A tryptophan on a loop marks one edge of a site on immunity protein 53 of a polymorphic toxin system from the Rhizobium/Agrobacterium group. The target's neighbouring strands carry a mixture of aromatic and charged side chains. The binder was a nanobody of 123 residues.

Target sequence: MVDQISLSGLSEESWRAVIEALAAAGWSVRKGGGLDFSWAAVERDGMRIDMEYDAWQEGEMVFAKADVSIISGDLPAQLLAKLEIGRSLVDAAPDGERTRIS

Starting nanobody: EVQLVESGGGLVQPGGSLRLSCAASGFTFVNFRMSWVRQAPGKGLEWVATIKPGGGGTDYVDSVKGRFTISRDNAKKSLYLQMNSLRAEDTAVYYCAAQGTPRYGDSDGRDYRGQGTLVTVSS

This is the structural model for those sequences.
Amino acid sequence: MVDQISLSGLSEESWRAVIEALAAAGWSVRKGGGLDFSWAAVERDGMRIDMEYDAWQEGEMVFAKADVSIISGDLPAQLLAKLEIGRSLVDAAPDGERTRIS
Amino acid sequence: EVQLVESGGGLVQPGGSLRLSCAASGFTFVNFRMSWVRQAPGKGLEWVATIKPGGGGTDYVDSVKGRFTISRDNAKKSLYLQMNSLRAEDTAVYYCAAQGTPRYGDSDGRDYRGQGTLVTVSS
């Protein structure tokens, strides 16, 4: 089972900024959606970040826990601070409810 | 080849109940986020409810919370909306919508919508 981290409640601005920053860092981006729903699949070297957004649930960013260091290294510090991503910045929400799906 | 076919609409009095169904084919149903959206006469589309591929992660527009229940049966490739305590404001064409994302294994990433079923809530 792959341990995953889910960061949720991302504002539209932050959600889009993460995608743009990762694209600038060399990650490939595929986008789609319709109605009021948007998604992006962000990939690099076998790593995968799943990005979803809608006005009701706001933004979500899901990725493998093992990839945290590389992902954090590819984001600007101001976004990291907003997202609380990285070891000390990883969401401290209940592990079984938001950070792991098994 | 993708098809979403809604059924169960009709005329009902205020306070009544209806159960909408949506039969899906032509895609891997279990991998899709499913939603109900509606369009009242002369108005734009309004999101009503969503259910994630695992059957959890349900959410509703505030005006229907406590009255409507979204559910899915992945084995039957079907989506449902149980509508209770219906009001005149619920009158609309209800559409089944399917949203694929690569997160759940669907590489196509397209969204689909059926042709709708009419619900009329009237005295």
């Amino acid at each position: 089972m792959v341990d995953q981290i889910s960061l949720s409640g991302l504002s539209e601005e932050s959600w889009r900024a993460v995608i743009e920053a990762l694209a600038a860092a060399g990650w490939s981006v595929r986008k789609g959606g319709g109605l009021d729903f948007s998604w992006a699949a962000v990939e690099r070297d076998g790593m995968r970040i799943d990005m979803e957004y809608d006005a009701w649930q706001e933004g979500e960013m899901v990725f493998a826990k093992a990839d945290v260091s590389i992902i954090s290294g590819d984001l600007p510090a101001q976004l990291l601070a907003k997202l609380e991503i990285g070891r000390s910045l990883v969401d401290a929400a209940p592990d079984g409810e938001r950070t792991r799906i098994s | 080849e993708v098809q979403l076919v809604e059924s169960g609409g009709g005329l009902v009095q205020p306070g009544g109940s209806l159960r909408l169904s949506c039969a899906a084919s032509g895609f891997t149903f279990v991998n899709f986020r499913m939603s109900w959206v509606r369009q009242a006469p002369g108005k734009g589309l309004e999101w009503v409810a969503t259910i994630k591929p695992g059957g959890g992660g349900t959410d509703y527009v505030d005006s229907v919370k406590g009255r409507f229940t979204i559910s899915r049966d992945n084995a039957k490739k079907s989506l449902y909306l149980q509508m209770n305590s219906l009001r005149a404001e619920d009158t609309a064409v209800y559409y089944c919508a399917a949203q694929g994302t690569p997160r759940y294994g669907d590489s196509d990433g397209r969204d689909y919508r059926g042709q709708g079923t009419l619900v009329t809530v009237s005295s």

All structures and binding outcomes described here were computed, not measured. Residues are numbered sequentially along each chain, without an antibody numbering scheme.

## Design 1: Positions 33, 101 and 109

The first design combined R33→I in CDR1 with T101→I and G109→L in CDR3. The starting nanobody could not be placed reliably on the target, so the old residues had no assignable partners. The variant was predicted to underperform it. It too lacked a reliable placement, leaving no contacts to explain the result, and the starting sequence remained the working design.

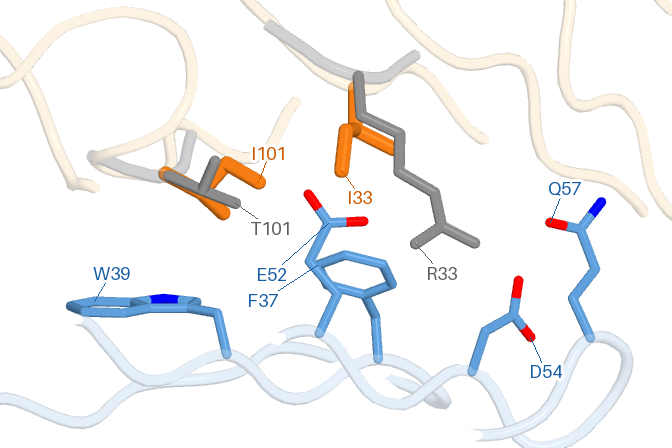
T101→I and R33→I are shown with old side chains in gray, new ones in orange, and target F37, W39, E52, D54 and Q57 in blue. Only one of the repeated predictions is pictured each time, with dashes for its possible hydrogen bonds; a bond that most other predictions lack is treated as absent in the text.

## Design 2: Position 111

The swap D111→E lengthened an acidic CDR3 side chain whose partners were unknown. Predicted affinity rose, and the swap was kept. The nanobody now took up a definite position, although E111 only grazed target G34 and L35, too little contact to explain the gain.

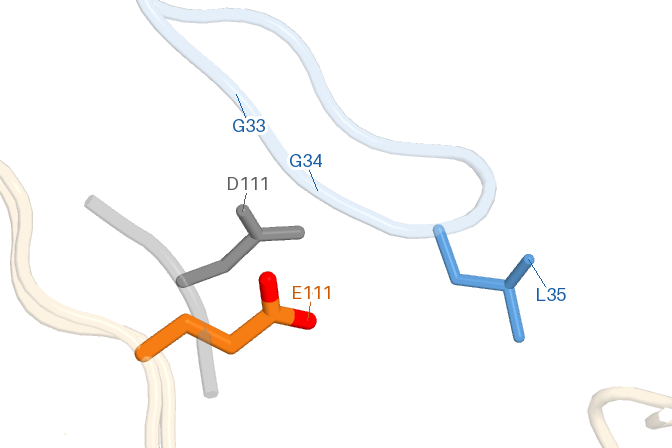
D111→E is shown beside target G33, G34 and L35.

## Design 3: Positions 33, 101 and 104

R33→K, T101→N and Y104→F came together. Binder R33 had rested on target F37 and formed a salt bridge with D54. In CDR3, T101 had lain against target F37 and W39 and hydrogen-bonded to E52, which binder Y104 brushed.

Following these swaps, the binder was expected to bind far less tightly, and they were dropped. No dependable binding mode remained, so at least one of these conservative changes probably mattered.

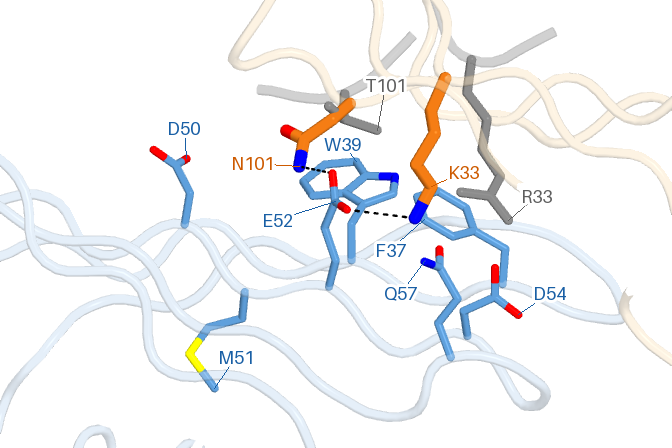
R33→K and T101→N are shown near target F37, W39, E52 and D54.

## Design 4: Positions 52, 102 and 104

This design joined K52→A in CDR2 with P102→Y and Y104→H in CDR3. Binder K52 had hydrogen-bonded to target Q57, the proline had sat on target W39 and A41, and the tyrosine had skimmed target E52. In the prediction it fell far short of the working design. Its placement became uncertain, and no single swap could be blamed.

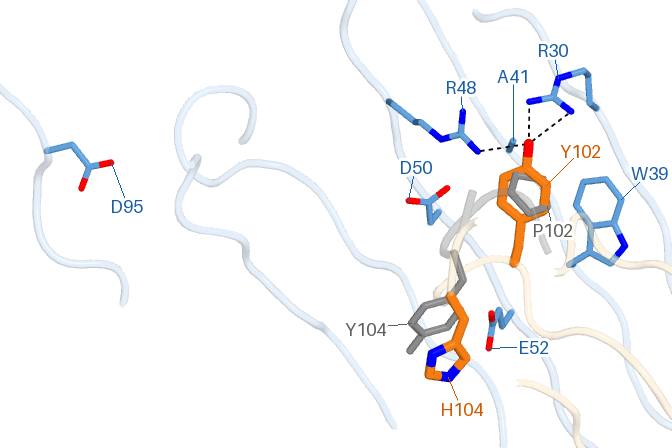
P102→Y and Y104→H are shown with target W39, A41, R48, D50 and E52.

## Design 5: Positions 29, 99 and 106

F29→I in CDR1 accompanied Q99→Y and D106→Y in CDR3. Only Q99 had held steady contacts, lying against target G33 and F37 and hydrogen-bonding to the backbone of G34. Modelled affinity rose, and all three swaps were carried forward.

Binder Y99 lay against target G34 and F37, while I29 and Y106 made no lasting contact. Binder R33 gained a salt bridge to target D36 and binder D108 one to target R30, while binder R103 lost its bridge to target E52. An aromatic ring plausibly suited the flat surface beside a glycine, but its contribution was not isolated.

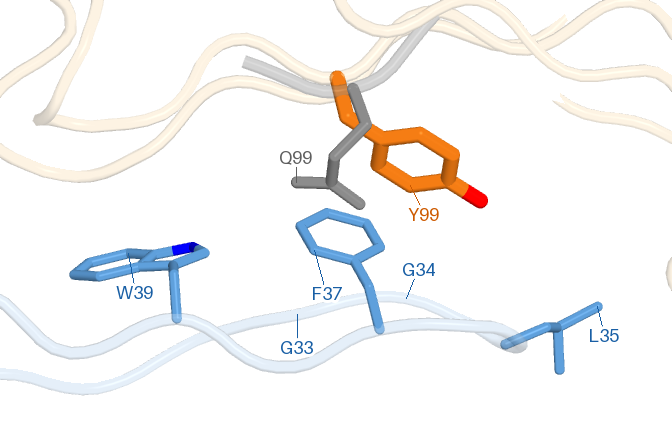
Q99→Y is shown with target G33, G34, L35, F37 and W39.

## Design 6: Position 52

K52→Q replaced a lysine that by now paired with target D54, leaned on W56 and hydrogen-bonded to Q57. After the swap, computed binding was far weaker, and lysine stayed. The complex no longer had a reliable arrangement. Glutamine can form hydrogen bonds but is shorter and uncharged, so it probably could not hold this target loop as lysine had.

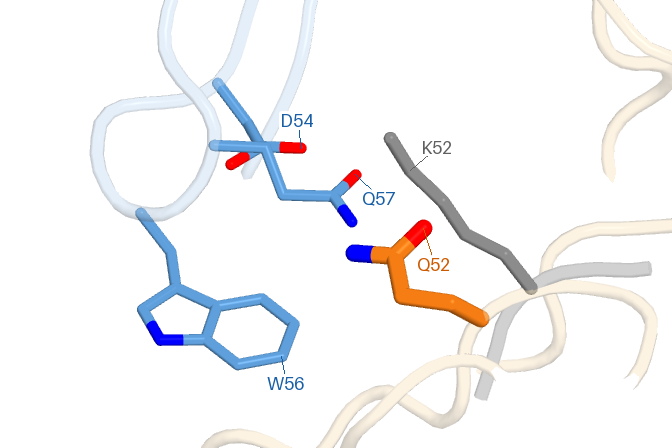
K52→Q is shown beside target D54, W56 and Q57.

## Design 7: Positions 33, 102 and 103

The swaps were R33→M, P102→A and R103→E. Binder R33 had bridged target D36 and D54 while touching F37. The proline had covered target W39 and A41, its backbone hydrogen-bonded to R48. Its CDR3 neighbour R103 had lain against target D50 and paired with E60.

The variant was predicted to underperform the working design by a wide margin, and it could not be placed with confidence. Losing positive charge opposite an acidic surface was one possible cause, and losing the proline was another.

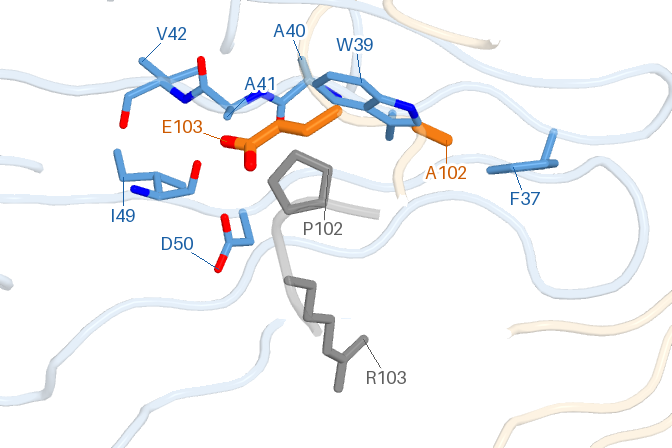
R103→E and P102→A are shown with the variant laid onto the earlier design's pose, near target F37, W39, A41 and D50.

## Design 8: Position 102

P102→G removed the ring that had rested on target W39 and A41. Predicted affinity fell, and proline was retained. G102 only brushed target R48 and D50, and binder T101 lost its packing against target W39. Proline probably both supplied a nonpolar surface and stiffened the loop, holding its neighbour in place.

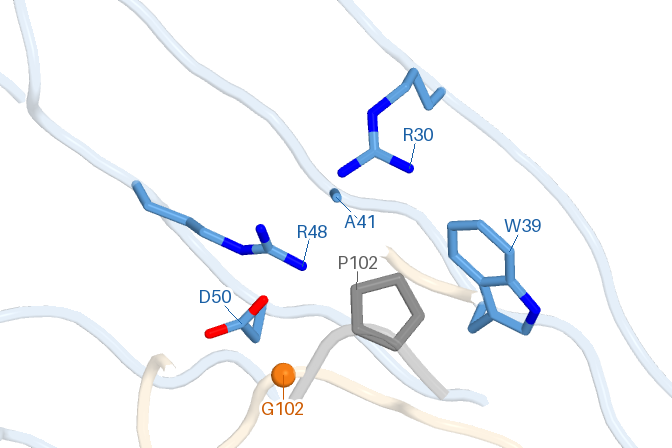
P102→G is shown with target R30, W39, A41, R48 and D50.

## Design 9: Positions 33, 103 and 104

R33→H, R103→K and Y104→W were combined. The first arginine had engaged target D36, F37 and D54, the second had met target D50 and E60, and the tyrosine had grazed target E52. With these swaps, the binder was expected to bind less tightly, and none was kept.

K103 preserved the old contacts and added packing against target E52, which binder W104 hardly reached. H33 hydrogen-bonded to the same glutamate but lost the arginine's contacts, a plausible though unisolated cause of the decline.

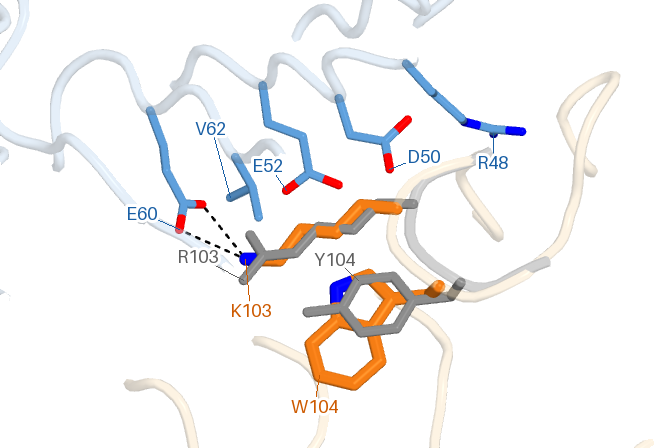
R103→K and Y104→W are shown near target D50, E52 and E60.

## Design 10: Position 102

P102→R put a long, charged side chain where proline had met target W39, A41 and R48. The modelled binder greatly underperformed the working design and had no trustworthy placement. Beyond the loss of the ring, arginine may have crowded the site or been repelled by target R30 and R48.

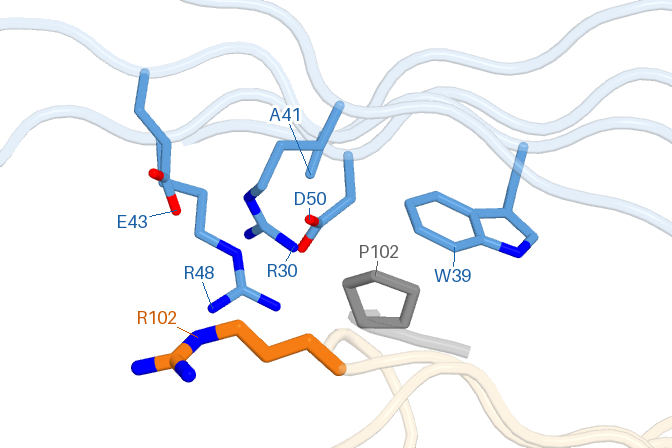
P102→R is shown with the variant laid onto the earlier design's pose, near target R30, W39, A41 and R48.

## Design 11: Position 52

K52→F exchanged the lysine contacting target D54, W56 and Q57 for an aromatic residue. Computed affinity fell, and the swap was discarded.

F52 touched only target Q57. Target D36 lost its bonds to binder R33 and T50, and target W56 lost binder D59. New contacts, including binder L45 with target L35 and binder Y99 with target D36, apparently did not compensate. As with glutamine, the missing positive charge was a likely cause.

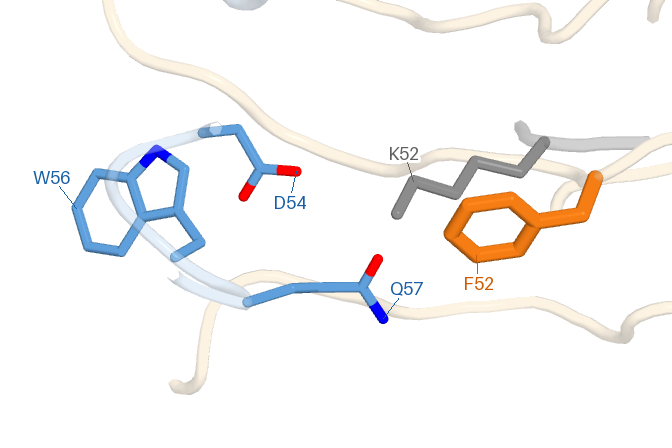
K52→F is shown with target D54, W56 and Q57.

## Design 12: Position 59

D59→Y altered a CDR2 residue lying against target W56. Following the swap, the binder was expected to bind about as tightly as the working design, which stayed unchanged. Tyrosine met the same tryptophan, suggesting that this contact did not depend on an acidic side chain.

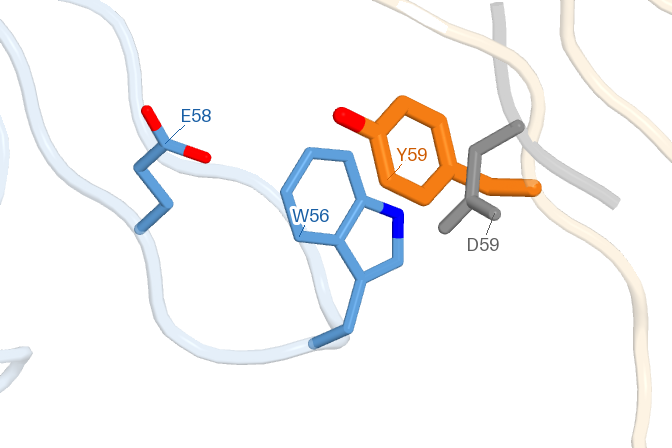
D59→Y is shown beside target W56 and E58.

## Design 13: Position 33

R33→M was now made alone, replacing the arginine that had bridged target D36 and D54 and rested on F37. The variant was predicted to underperform the working design.

Methionine kept the contact with target F37 but could form no salt bridge. Binder T50 also lost target D36, and binder K52 traded target D54 for E60. Despite other new contacts, nonpolar packing seemed unable to replace the arginine's charge within this network.

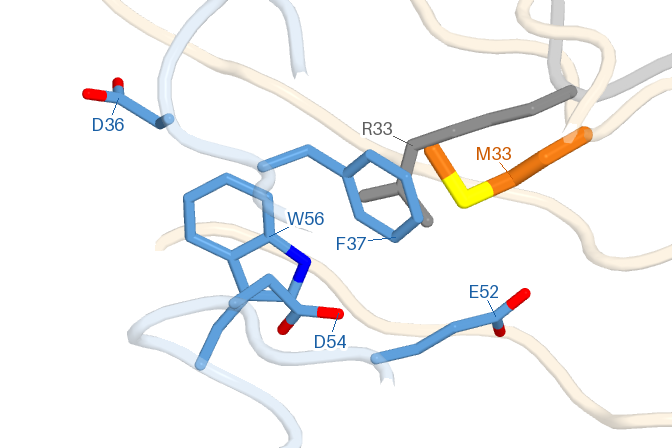
R33→M is shown with target D36, F37, E52, D54 and W56.

## Design 14: Positions 59, 99 and 101

The binder was modified through D59→K, Y99→L and T101→S. The aspartate had touched target W56, the tyrosine target G34 and F37, and the threonine target F37, W39 and E52. Predicted affinity fell, and the swaps were dropped.

S101 preserved the threonine's contacts, K59 moved to target Q57, and binder L99 retained only target F37. Salt bridges from binder R33 to target D36 and from binder K52 to target D54 vanished, while binder R103 regained target E52. The losses may explain the decline, but could not be traced to one swap.

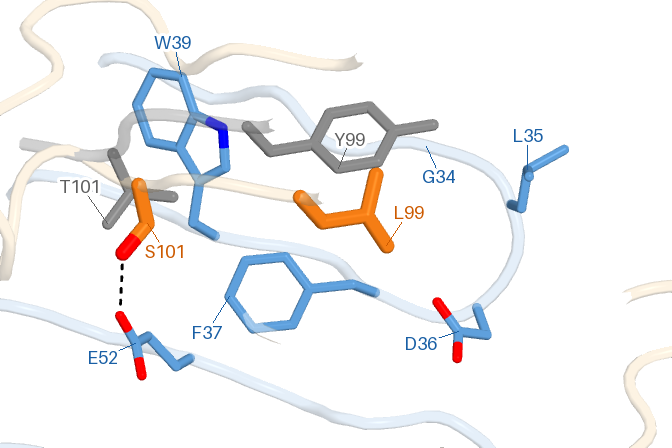
T101→S and Y99→L are shown near target G34, F37, W39 and E52.

## Design 15: Position 103

R103→V put a small, branched residue in place of the arginine that had lain against target D50 and paired with E60. Following this swap, the binder was predicted to bind far more tightly, and it became the working design.

V103 nestled against target D50 and M51, and binder R33 gained a salt bridge to target E52. A compact side chain probably fitted this strand better than a long, flexible one, enough to outweigh the lost ion pair.

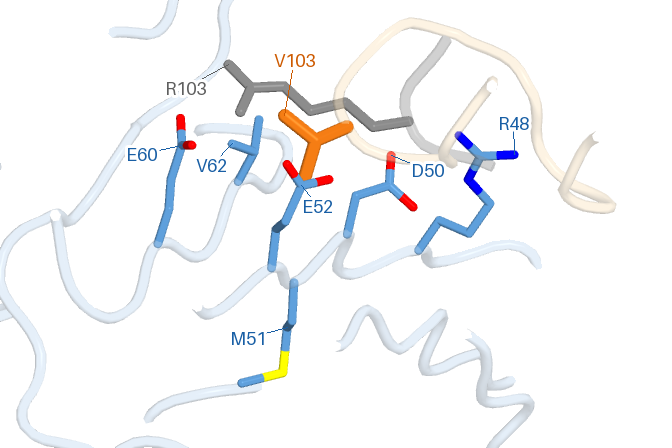
R103→V is shown with target D50, M51, E52 and E60.

## Design 16: Positions 57, 99 and 104

G57→A in CDR2 came with Y99→F and Y104→S. The glycine had grazed target W56, binder Y99 had covered target G34 and F37, and binder Y104 had brushed target E52. In the prediction, the variant performed far below the working design.

A57 met target Q57, binder F99 kept only target F37, and binder S104 had no stable partner. Binder V103 reached target V62, but binder G56 lost its backbone hydrogen bond to target Q57, and binder T101 left target W39. Both loops seemed disturbed, though the swaps' effects could not be separated.

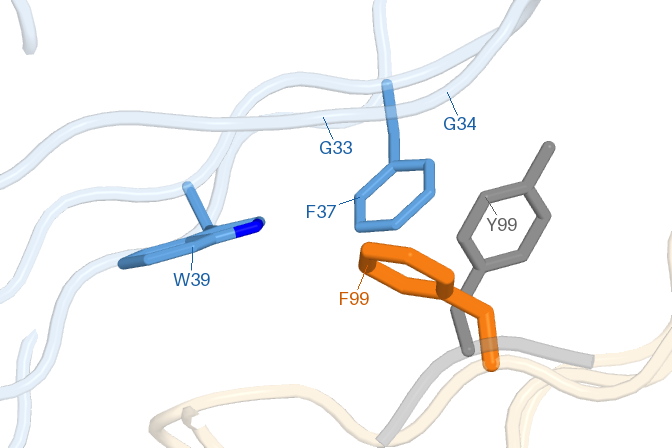
Y99→F is shown with target G33, G34, F37 and W39.

## Design 17: Position 104

Y104→N changed only the tyrosine that had lightly touched target E52. Modelled affinity fell sharply, so tyrosine stayed. N104 still grazed that glutamate, but binder T101 no longer packed against it. The contacts hardly explained so large a loss; the tyrosine may have supported the shape of CDR3.

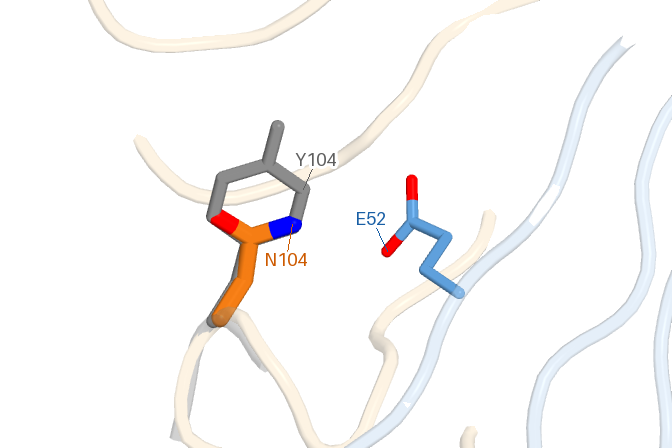
Y104→N is shown beside target E52.

## Design 18: Position 107

S107→D added a negative charge at a CDR3 position with a backbone hydrogen bond to target R30. After the swap, the binder was expected to bind less tightly, and serine was retained. D107 kept that bond, added packing and a backbone hydrogen bond with target R48, and formed salt bridges with target R48 and R100. These gains did not explain the outcome, although stripping water from a carboxylate can cost more than its new bonds repay.

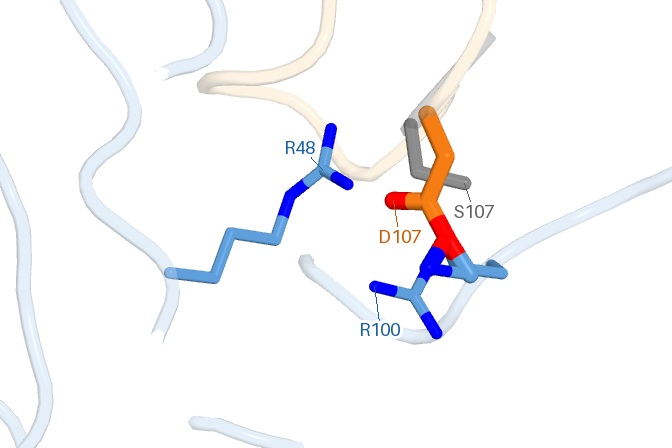
S107→D is shown with the old binder laid onto the new pose, beside target R48 and R100.

## What the predictions favored

Design 15 was the best overall, carrying F29→I, Q99→Y, R103→V, D106→Y and D111→E. It had a confidently modelled interface and was predicted to bind far better than the starting nanobody.

Final nanobody: EVQLVESGGGLVQPGGSLRLSCAASGFTIVNFRMSWVRQAPGKGLEWVATIKPGGGGTDYVDSVKGRFTISRDNAKKSLYLQMNSLRAEDTAVYYCAAYGTPVYGYSDGREYRGQGTLVTVSS

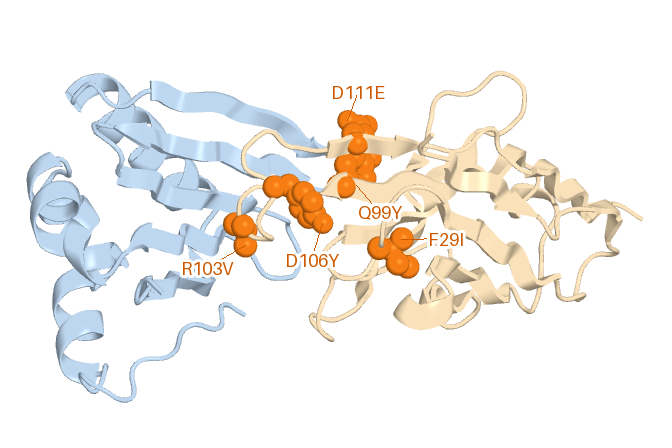
The whole final complex is shown with the target in pale blue, the binder in pale orange, and side chains that differ from the start as orange spheres.

The predictions favored well-placed positive charge: arginine at binder position 33 for target D36, E52 and D54, and lysine at binder position 52 for target D54, W56 and Q57. Across the target's strands they favored close packing by CDR3, with proline at 102 on target W39 and A41 and a compact valine at 103 on target D50 and M51. Tyrosine was preferred at 104 despite its scant contact. Binder Y99 and T101 covered target F37, although neither was tested alone.

Around this core, framework V37 and W47 met target L35, binder T50 bonded to target D36, and binder S107 and D108 held target R30. Binder position 59 accepted either aspartate or tyrosine.

The predictions argued against removing the charge at binder positions 33 or 52, replacing the proline at 102, shrinking the tyrosine at 104, or placing aspartate at 107. Extra salt bridges alone were no assurance of tighter predicted binding.